How does a small helical protein grip a β-sheet face that is greasy in the middle and charged around the edges? The site on small ribosomal subunit protein bS6, from a Clostridiales bacterium, poses this problem: valines, isoleucines and tyrosines lie among glutamates and arginines, and a binder must cover the former without stranding the latter.

Target: MAAYESVFILRPDLDREGVDKTCERIVDVVTRSGGSVLSVEKVGLRRLAYEIEHFSDGFYVILNYEGEPSATRELERFFKINDEVIRYLIVKREVPFEKPQTRRTKASAEEAAGDGGTGSGGTGDTTEDGRSAPAAGSGDLPSGAEAGPPGE

Starting binder: QLEEARREFERVLKEAEAYARKTGDNRFLSAARLMYLSLEDGIPEDLEKATRFIRRRIRRGGPRPSAEAILDEFDAQQ

The predicted pose of the binder on its target:
């Protein structure tokens, strides 16, 4: 299992719902293939330096995921046949992915002056079950998490 | 000439990868990859400008607030 980054550009004529739906389909490709999506950053609509498929703009997205090579192959297949994606790149990550928010906050980093990573066997379990995705929208944005959207 | 500009940009992507490993921050690298996607089939001059931008920023060091902000900075220089 390895971590990957995919950067891709979506057609500019998608509205916000279309962007979101396309990103959900991309996430589904990864998860159906046994991978895990670590983050999706919707950078936004930007002008292209040259026309791509007759478009002068594109919606830029950064995806981070992990999985076996088969997940990457399925994602690449999806990108190649899906008309919403006008450019893509998938690369194995060089930097370990850190979850967008530090659930541990800066205080955790400070406390971990020694990097409390020793044996924290209980670490992963201390969360109430690692319900990283409760059903439903209640988990879609733990708004109070302040975990932070990218960019902060 | 386009191929040479692409090859040079790919080299700077490797430099950006090393920078990301050193700093622990992948956001600059993500922005550089998006620049490549938006420029790779364009004109070589645009790739060369992006290569120089990335190299300067790697040499300067320092974090950036987001991939979007890095892209905005590059666009402002065009």
């Amino acid at each position: 299992m390895a971590a990957y980054e995919s950067v891709f550009i979506l057609r500019p004529d998608l509205d916000r719902e279309g962007v979101d739906k396309t990103c959900e389909r991309i996430v589904d490709v990864v998860t159906r293939s046994g991978g895990s999506v670590l983050s999706v950053e919707k950078v936004g609509l930007r002008r292209l330096a040259y026309e791509i498929e007759h478009f002068s703009d594109g919606f830029y997205v950064i995806l981070n995921y992990e999985g076996e090579p088969s997940a990457t192959r399925e994602l690449e297949r999806f990108f190649k046949i899906n008309d919403e994606v006008i450019r893509y790149l998938i690369v194995k990550r060089e930097v370990p992915f850190e979850k967008p928010q530090t659930r541990r906050t800066k205080a955790s980093a400070e406390e971990a002056a020694g990097d409390g990573g020793t044996g924290s066997g209980g670490t992963g379990d201390t969360t109430e079950d690692g319900r990283s995705a409760p059903a439903a929208g209640s988990g879609d944005l733990p708004s109070g998490a302040e975990a932070g959207p990218p960019g902060e | 000439q386009l191929e040479e500009a692409r090859r040079e940009f790919e080299r700077v992507l490797k430099e950006a990868e090393a920078y990301a490993r050193k700093t622990g921050d992948n956001r600059f690298l993500s922005a550089a990859r998006l620049m490549y996607l938006s420029l790779e089939d364009g004109i070589p001059e645009d790739l060369e400008k992006a290569t120089r931008f990335i190299r300067r920023r790697i040499r300067r060091g320092g974090p950036r607030p987001s991939a979007e902000a890095i892209l905005d900075e590059f666009d402002a220089q065009q």

All structures and effects on binding here are computational calls, drawn from how a prediction model scores the interface, and none is measured.

The starting binder lays helix 2 across the sheet and helix 4 beside the target's R46. Each trial makes its swaps in the template, the best design so far, and is compared with it.

## Trial 1: Two leucines

In helix 2, binder L34 packs against the target's V7, Y60 and I62, and binder L37 against its V7, I9 and R87 to L89. What does L34I/L37E do?

Prediction: The variant ranks far worse, with no reliable pose. Burying a glutamate is probably costly, and isoleucine's branching may also fit poorly.

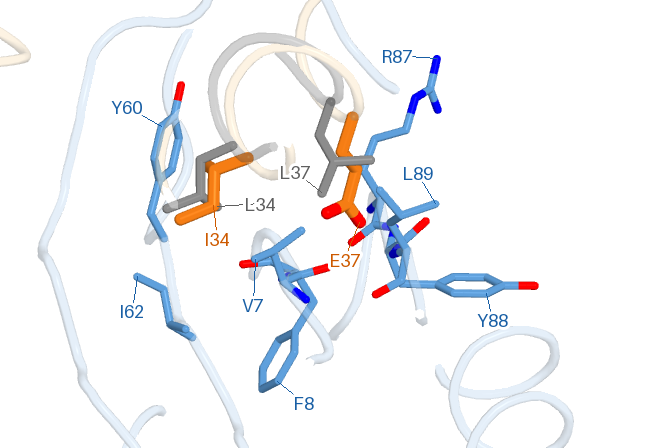
L34I/L37E overlaid on the template's pose near target V7, Y60, I62 and R87, with old side chains gray, new ones orange and target residues blue. The close-ups each come from a single predicted structure, whose polar contacts are dashed; the text follows the consensus of the predictions, so the two can differ.

## Trial 2: Opposite edges

Binder R21 forms a salt bridge with target E94, while binder L71 rests on target R46 and Y60 and hydrogen-bonds to R46 through the backbone. How does R21Y/L71D fare?

Prediction: Predicted affinity is much lower, and the placement is uncertain. Losing the ion pair, the leucine's nonpolar cover or both could be responsible.

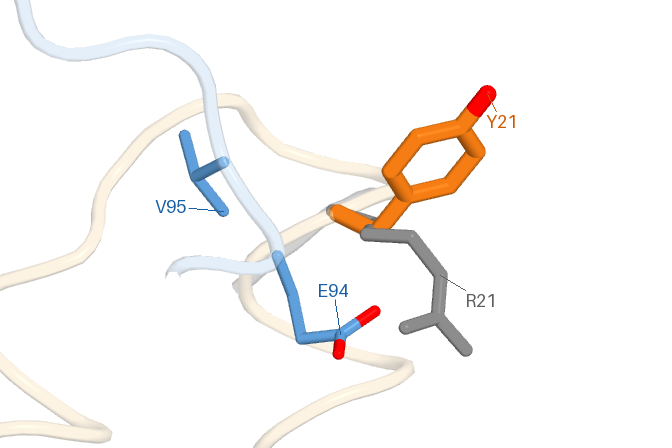
R21Y overlaid on the template's pose, beside target E94 and V95.

## Trial 3: Two glutamates

Binder E17 lies against the like-charged target E94, and binder E68 against target V43. What follows from E17H/E68W?

Prediction: It is far inferior by the score, and no dependable complex emerges. Any relief of repulsion is apparently outweighed, perhaps by tryptophan's bulk.

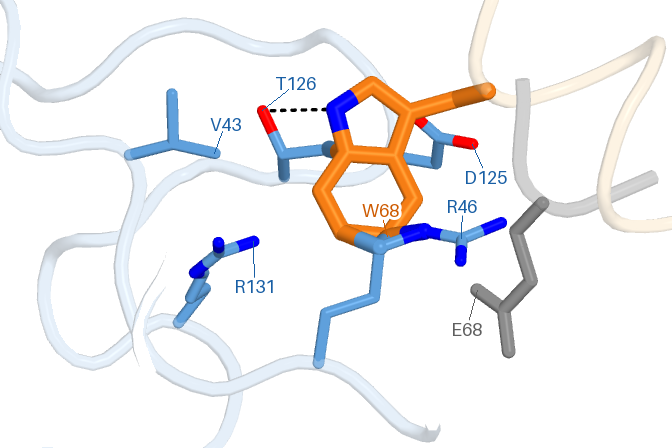
E68W with target V43 and R46.

## Trial 4: Two glutamines

Binder G24, in a loop, grazes target V95, and binder D75 pairs with target R46. What happens with G24Q/D75Q?

Prediction: The ranking is about the same, and the template stays. Q24 brushes target V95 and P96, Q75 hydrogen-bonds to R46, and binder L71 loses its backbone bond there. A neutral partner may suffice at 75, perhaps because binder D72 still supplies a charge.

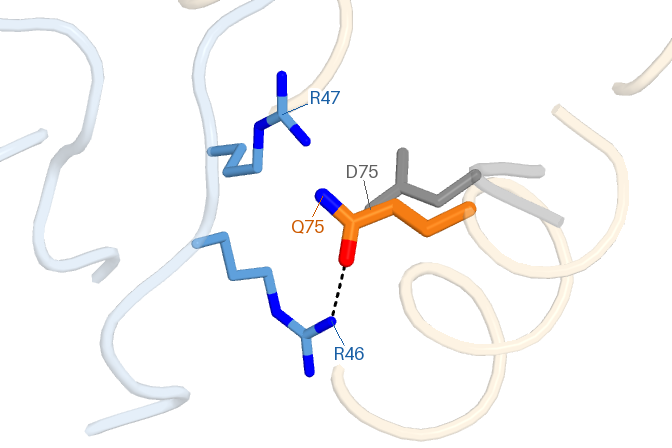
D75Q beside target R46 and R47.

## Trial 5: Longer side chains

Binder S30 hydrogen-bonds to target E5 and touches I62. Binder D41 pairs with target R87 and meets Y50 through packing and a backbone hydrogen bond. Does S30M/D41E help or hurt?

Prediction: This is expected to be a much weaker binder, without a settled pose. Methionine lacks serine's hydroxyl, and glutamate's extra carbon may misplace the charge.

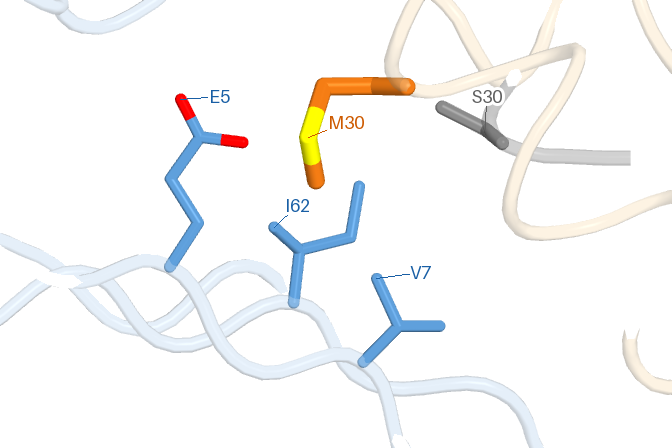
S30M among target E5, V7 and I62.

## Trial 6: Helices 1 and 3

Neither R6 nor F53 of the binder touches the target consistently. Does R6A/F53W matter?

Prediction: It ranks better and becomes the template. Neither new residue makes steady contact, so the interface does not explain the gain. An effect on the binder's own fold is possible.

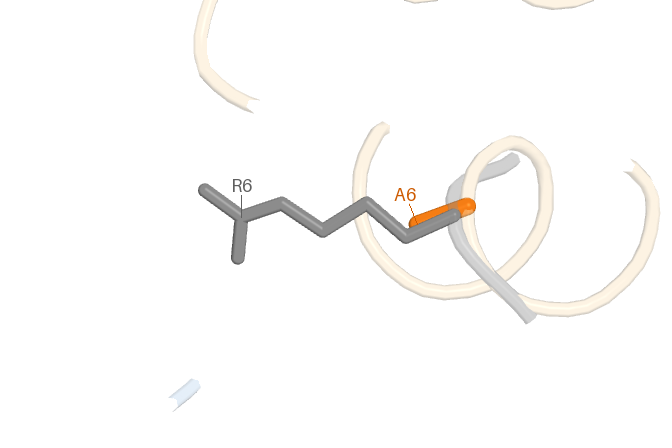
R6A, with no target residue near enough to draw.

## Trial 7: Near the tyrosines

Binder S38 lightly touches the target's I9, L48 to Y50, and Y60. Binder L71 lies on target R46 and Y60. What comes of S38W/L71E?

Prediction: The result is a far poorer predicted binder with no trustworthy pose. Tryptophan probably crowds a tight spot, and an acid again replaces the packing leucine at 71.

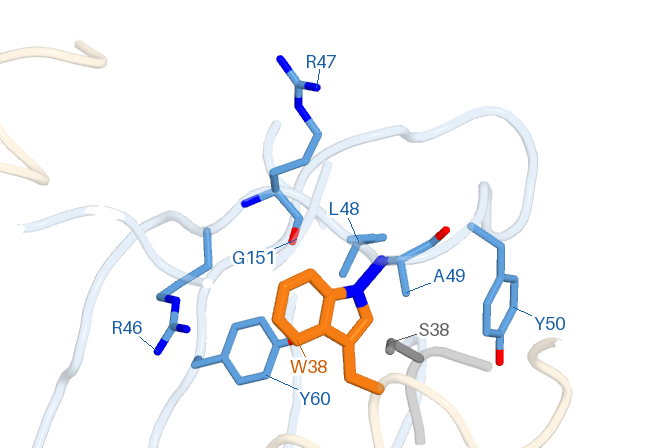
S38W with target R46 to Y50 and Y60.

## Trial 8: A lysine and an amide

Binder L39 skims target A49 and Y50, while binder E68 leans on target V43. Where does L39K/E68N land?

Prediction: It ranks much worse, and its docking is unresolved. Asparagine may be too short to cover V43, though the lysine could equally be at fault.

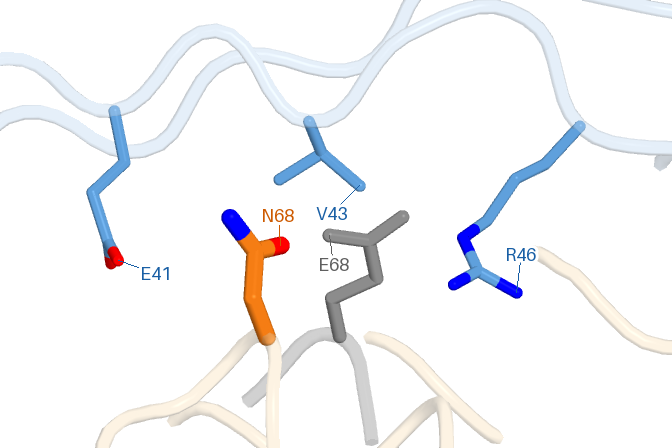
E68N near target E41, V43 and R46.

## Trial 9: Moving a tyrosine

Binder E10 and Y36 have no lasting target contacts. What is the effect of E10Y/Y36N?

Prediction: Predicted affinity falls sharply, leaving no reliable pose. The contacts offer no explanation, though asparagine's low helix propensity might unsettle helix 2.

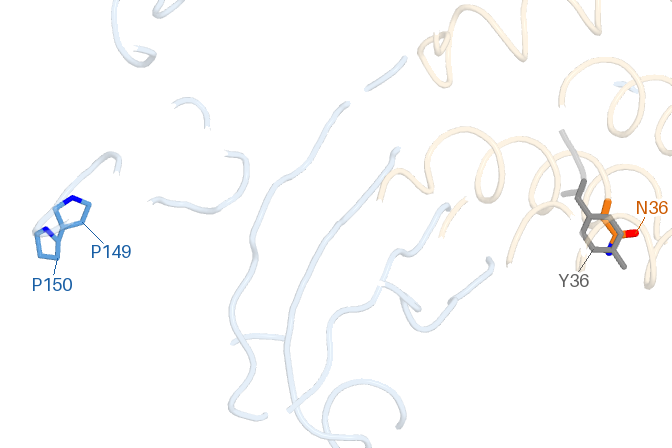
Y36N with target P149 and P150.

## Trial 10: The start of helix 4

Binder S66 just reaches target E41, and binder E68 sits against target V43. How about S66A/E68G?

Prediction: By the score it is greatly inferior, with an uncertain placement. Glycine leaves nothing to cover V43, and both swaps could loosen the helix's first turn.

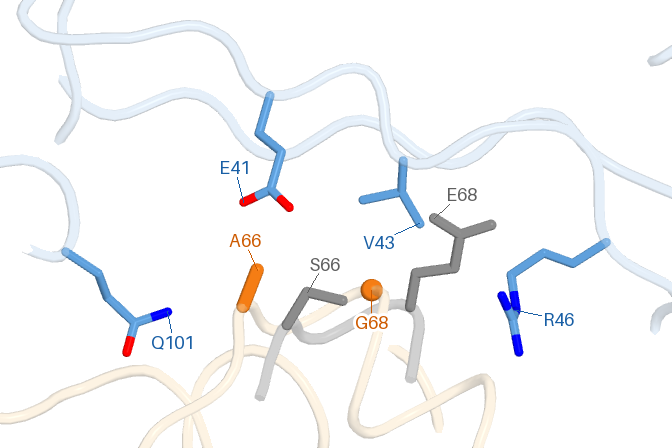
S66A/E68G near target E41, V43 and R46.

## Trial 11: The loop after helix 2

Binder D41 engages target Y50 and R87, and binder G42 grazes Y50. What does D41W/G42K bring?

Prediction: A much weaker binder is expected. The pose moves, and neither new residue holds a steady contact. The loop probably needs its aspartate, its flexible glycine or both.

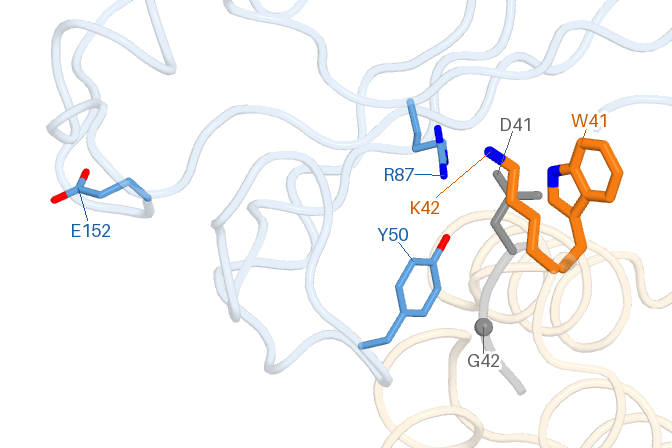
D41W/G42K with target Y50 and R87.

## Trial 12: Aromatics on helix 4

Binder E68 contacts target V43, and binder D72 forms a salt bridge with target R46. How does E68Y/D72W compare?

Prediction: It ranks far below the template and finds no convincing pose. Large rings may crowd this edge, and R46 loses a countercharge.

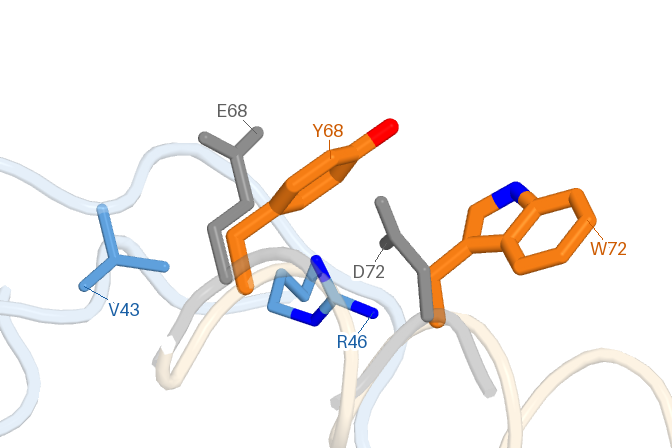
E68Y/D72W overlaid on the template's pose, by target V43 and R46.

## Trial 13: Shorter acids

Binder E17 adjoins target E94, and binder E40 pairs with target R87. Both keep their charge in E17D/E40D, so what changes?

Prediction: Predicted affinity is far lower, and the pose is undetermined. Aspartate has less reach and suits helices less well, and either could matter.

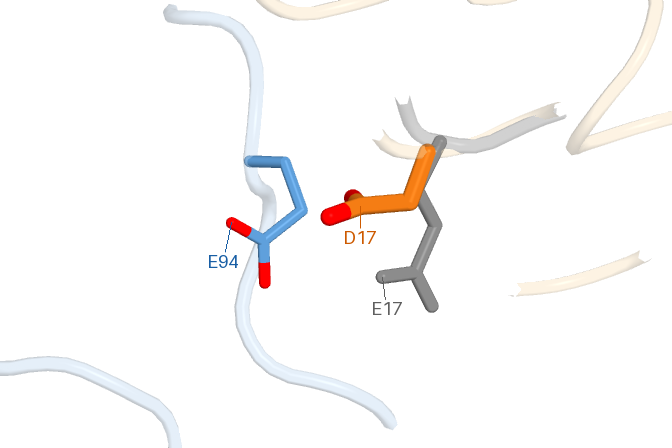
E17D overlaid on the template's pose, next to target E94.

## Trial 14: Removing charges

Binder R33 forms a salt bridge with target E5 and lies across V7, L89 and V91. Binder D41 holds target Y50 and R87. What does R33S/D41N do?

Prediction: This is a much poorer predicted binder. In a shifted pose, S33 retains only V7, and N41 merely brushes Y50 and R87. Binder N26 and L29 pick up contacts with target F97 and E5 respectively, which apparently cannot replace the lost ion pairs and packing.

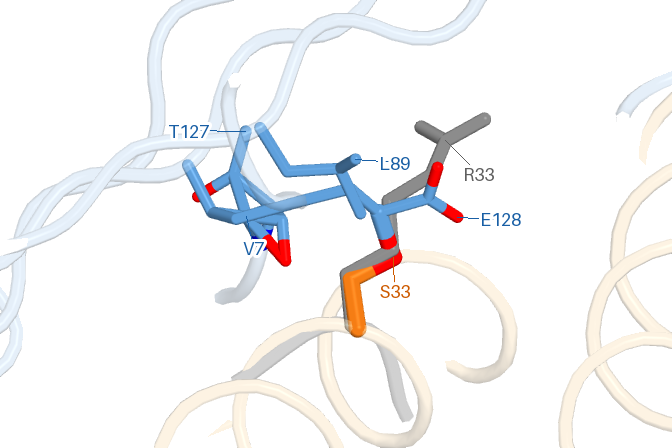
R33S with target V7 and L89, the old binder overlaid on the new pose.

## Trial 15: Both ends of helix 2

Binder R27 has no steady target contact, and binder S38 sits lightly by target I9, Y50 and Y60. What results from R27D/S38A?

Prediction: Predicted affinity is higher, and this becomes the template. The pose shifts: A38 makes a backbone hydrogen bond to target Y50, and binder L37 reaches target F8. Binder N26 lets go of target E5 and R93, and D27 approaches the like-charged target E41. Alanine may let the helix seat more closely, though neither swap is tested alone.

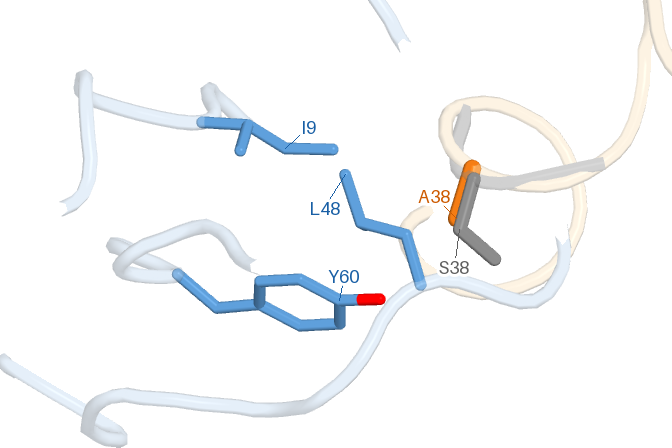
S38A with target I9, L48 and Y60, the old binder overlaid on the new pose.

## Trial 16: The last turn of helix 2

Binder L39 grazes target A49 and Y50, and binder E40 pairs with target R87. How does L39M/E40L fare?

Prediction: It is markedly inferior by the score, and the pose moves. M39 keeps the same light contacts, but L40 only skims Y50. The missing salt bridge is the likelier cause.

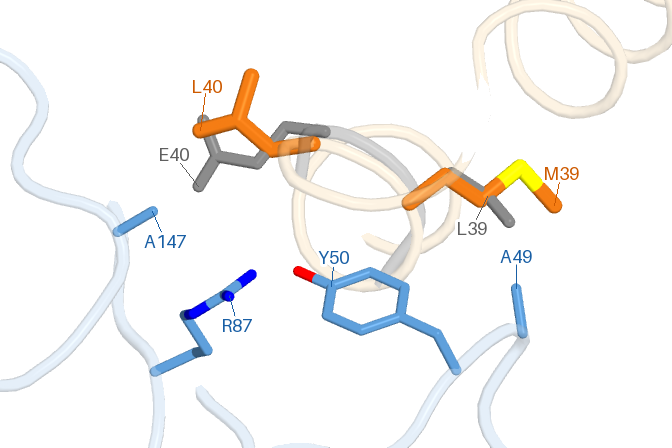
L39M/E40L with target A49, Y50 and R87, the old binder overlaid on the new pose.

## Trial 17: Two valines

Binder G24 now lacks steady contact, while binder L34 rests on target V7, Y60 and I62. What happens with G24V/L34V?

Prediction: The variant ranks far worse. V24 brushes target E98, and V34 keeps leucine's partners. The pose shifts, however: binder A38 gains target Y60, binder L71 loses it, and binder R33 loses target V7. As with isoleucine, branching near the backbone at 34 may fit poorly, though valine could also strain the loop at 24.

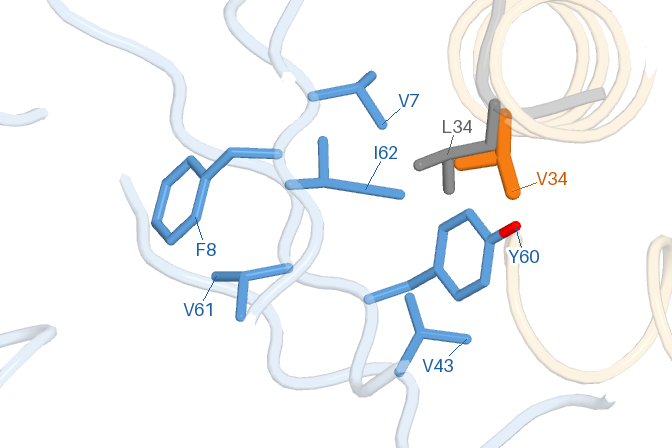
L34V among target V7, Y60 and I62.

## Trial 18: A proline and a charge reversal

Binder I43, in a loop, makes no steady contact, and binder E68 packs against target V43. What follows from I43P/E68K?

Prediction: It is expected to be a stronger binder and becomes the template. In the shifted pose, P43 packs on target Y50, and K68 keeps V43 despite nearing the positive R46. Proline may stiffen the loop, while lysine's slender chain may fit where rings and short residues do not. The credit cannot be divided.

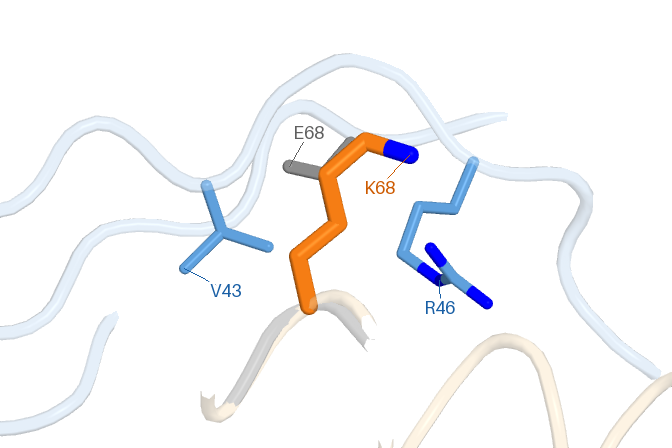
E68K with target V43 and R46, the old binder overlaid on the new pose.

## Trial 19: Both ends of helix 4

Binder A67 lightly touches target E41 and I62, and binder F74 has no consistent contact. What does A67P/F74Y change?

Prediction: Predicted affinity is essentially unchanged, so the template stays. The pose shifts and P67 packs against E41 and I62, while Y74 still makes no steady contact. Added contact need not improve a design.

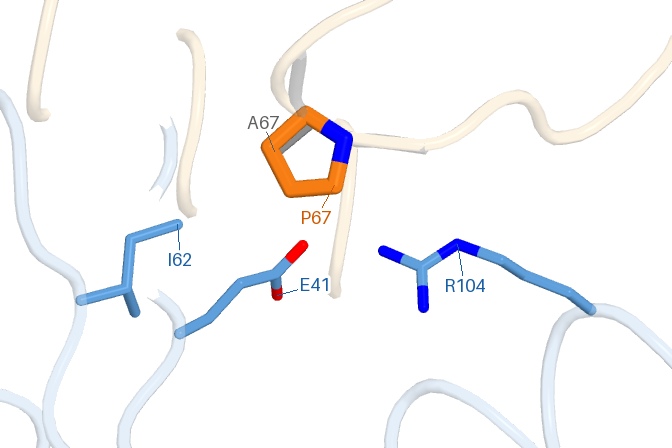
A67P with target E41 and I62, the old binder overlaid on the new pose.

## What the target wants

The best design comes from trial 18 and carries R6A/R27D/S38A/I43P/F53W/E68K. It ranks far better than the start, with a confidently predicted interface.

Final binder: QLEEAAREFERVLKEAEAYARKTGDNDFLSAARLMYLALEDGPPEDLEKATRWIRRRIRRGGPRPSAKAILDEFDAQQ

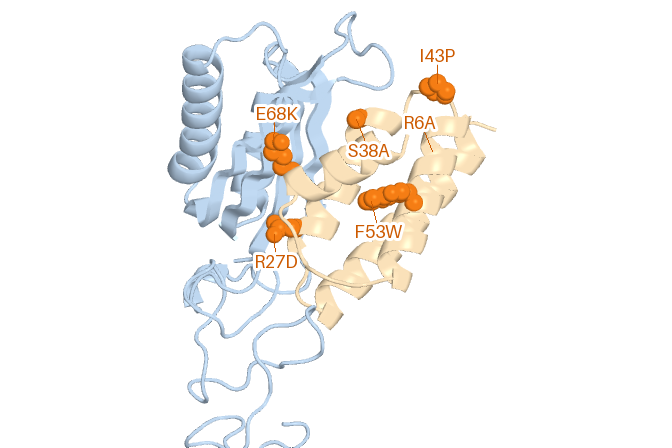
The final complex, with the target pale blue, the binder pale orange and side chains that differ from the start as orange spheres.

Because the swaps come in pairs, each preference is an inference. The predictions favor binder leucines at 34, 37 and 71, covering the target's V7, I9, Y60 and I62. Around this core they favor matched polar partners: binder S30 and R33 for target E5, D41 for target R87, and D72 and D75 for target R46, with glutamine tolerated at 75. Binder E40 also seems worth keeping, although its salt bridge is absent from the final model.

Near target Y50, the predictions favor a small residue at binder position 38 and a loop of D41, G42 and P43. Over target V43, they favor a long, flexible side chain at binder position 68, of either charge. They disfavor acids in place of the core leucines, β-branching at 34, large rings at 38, 68 or 72, and even conservative replacements for binder D41.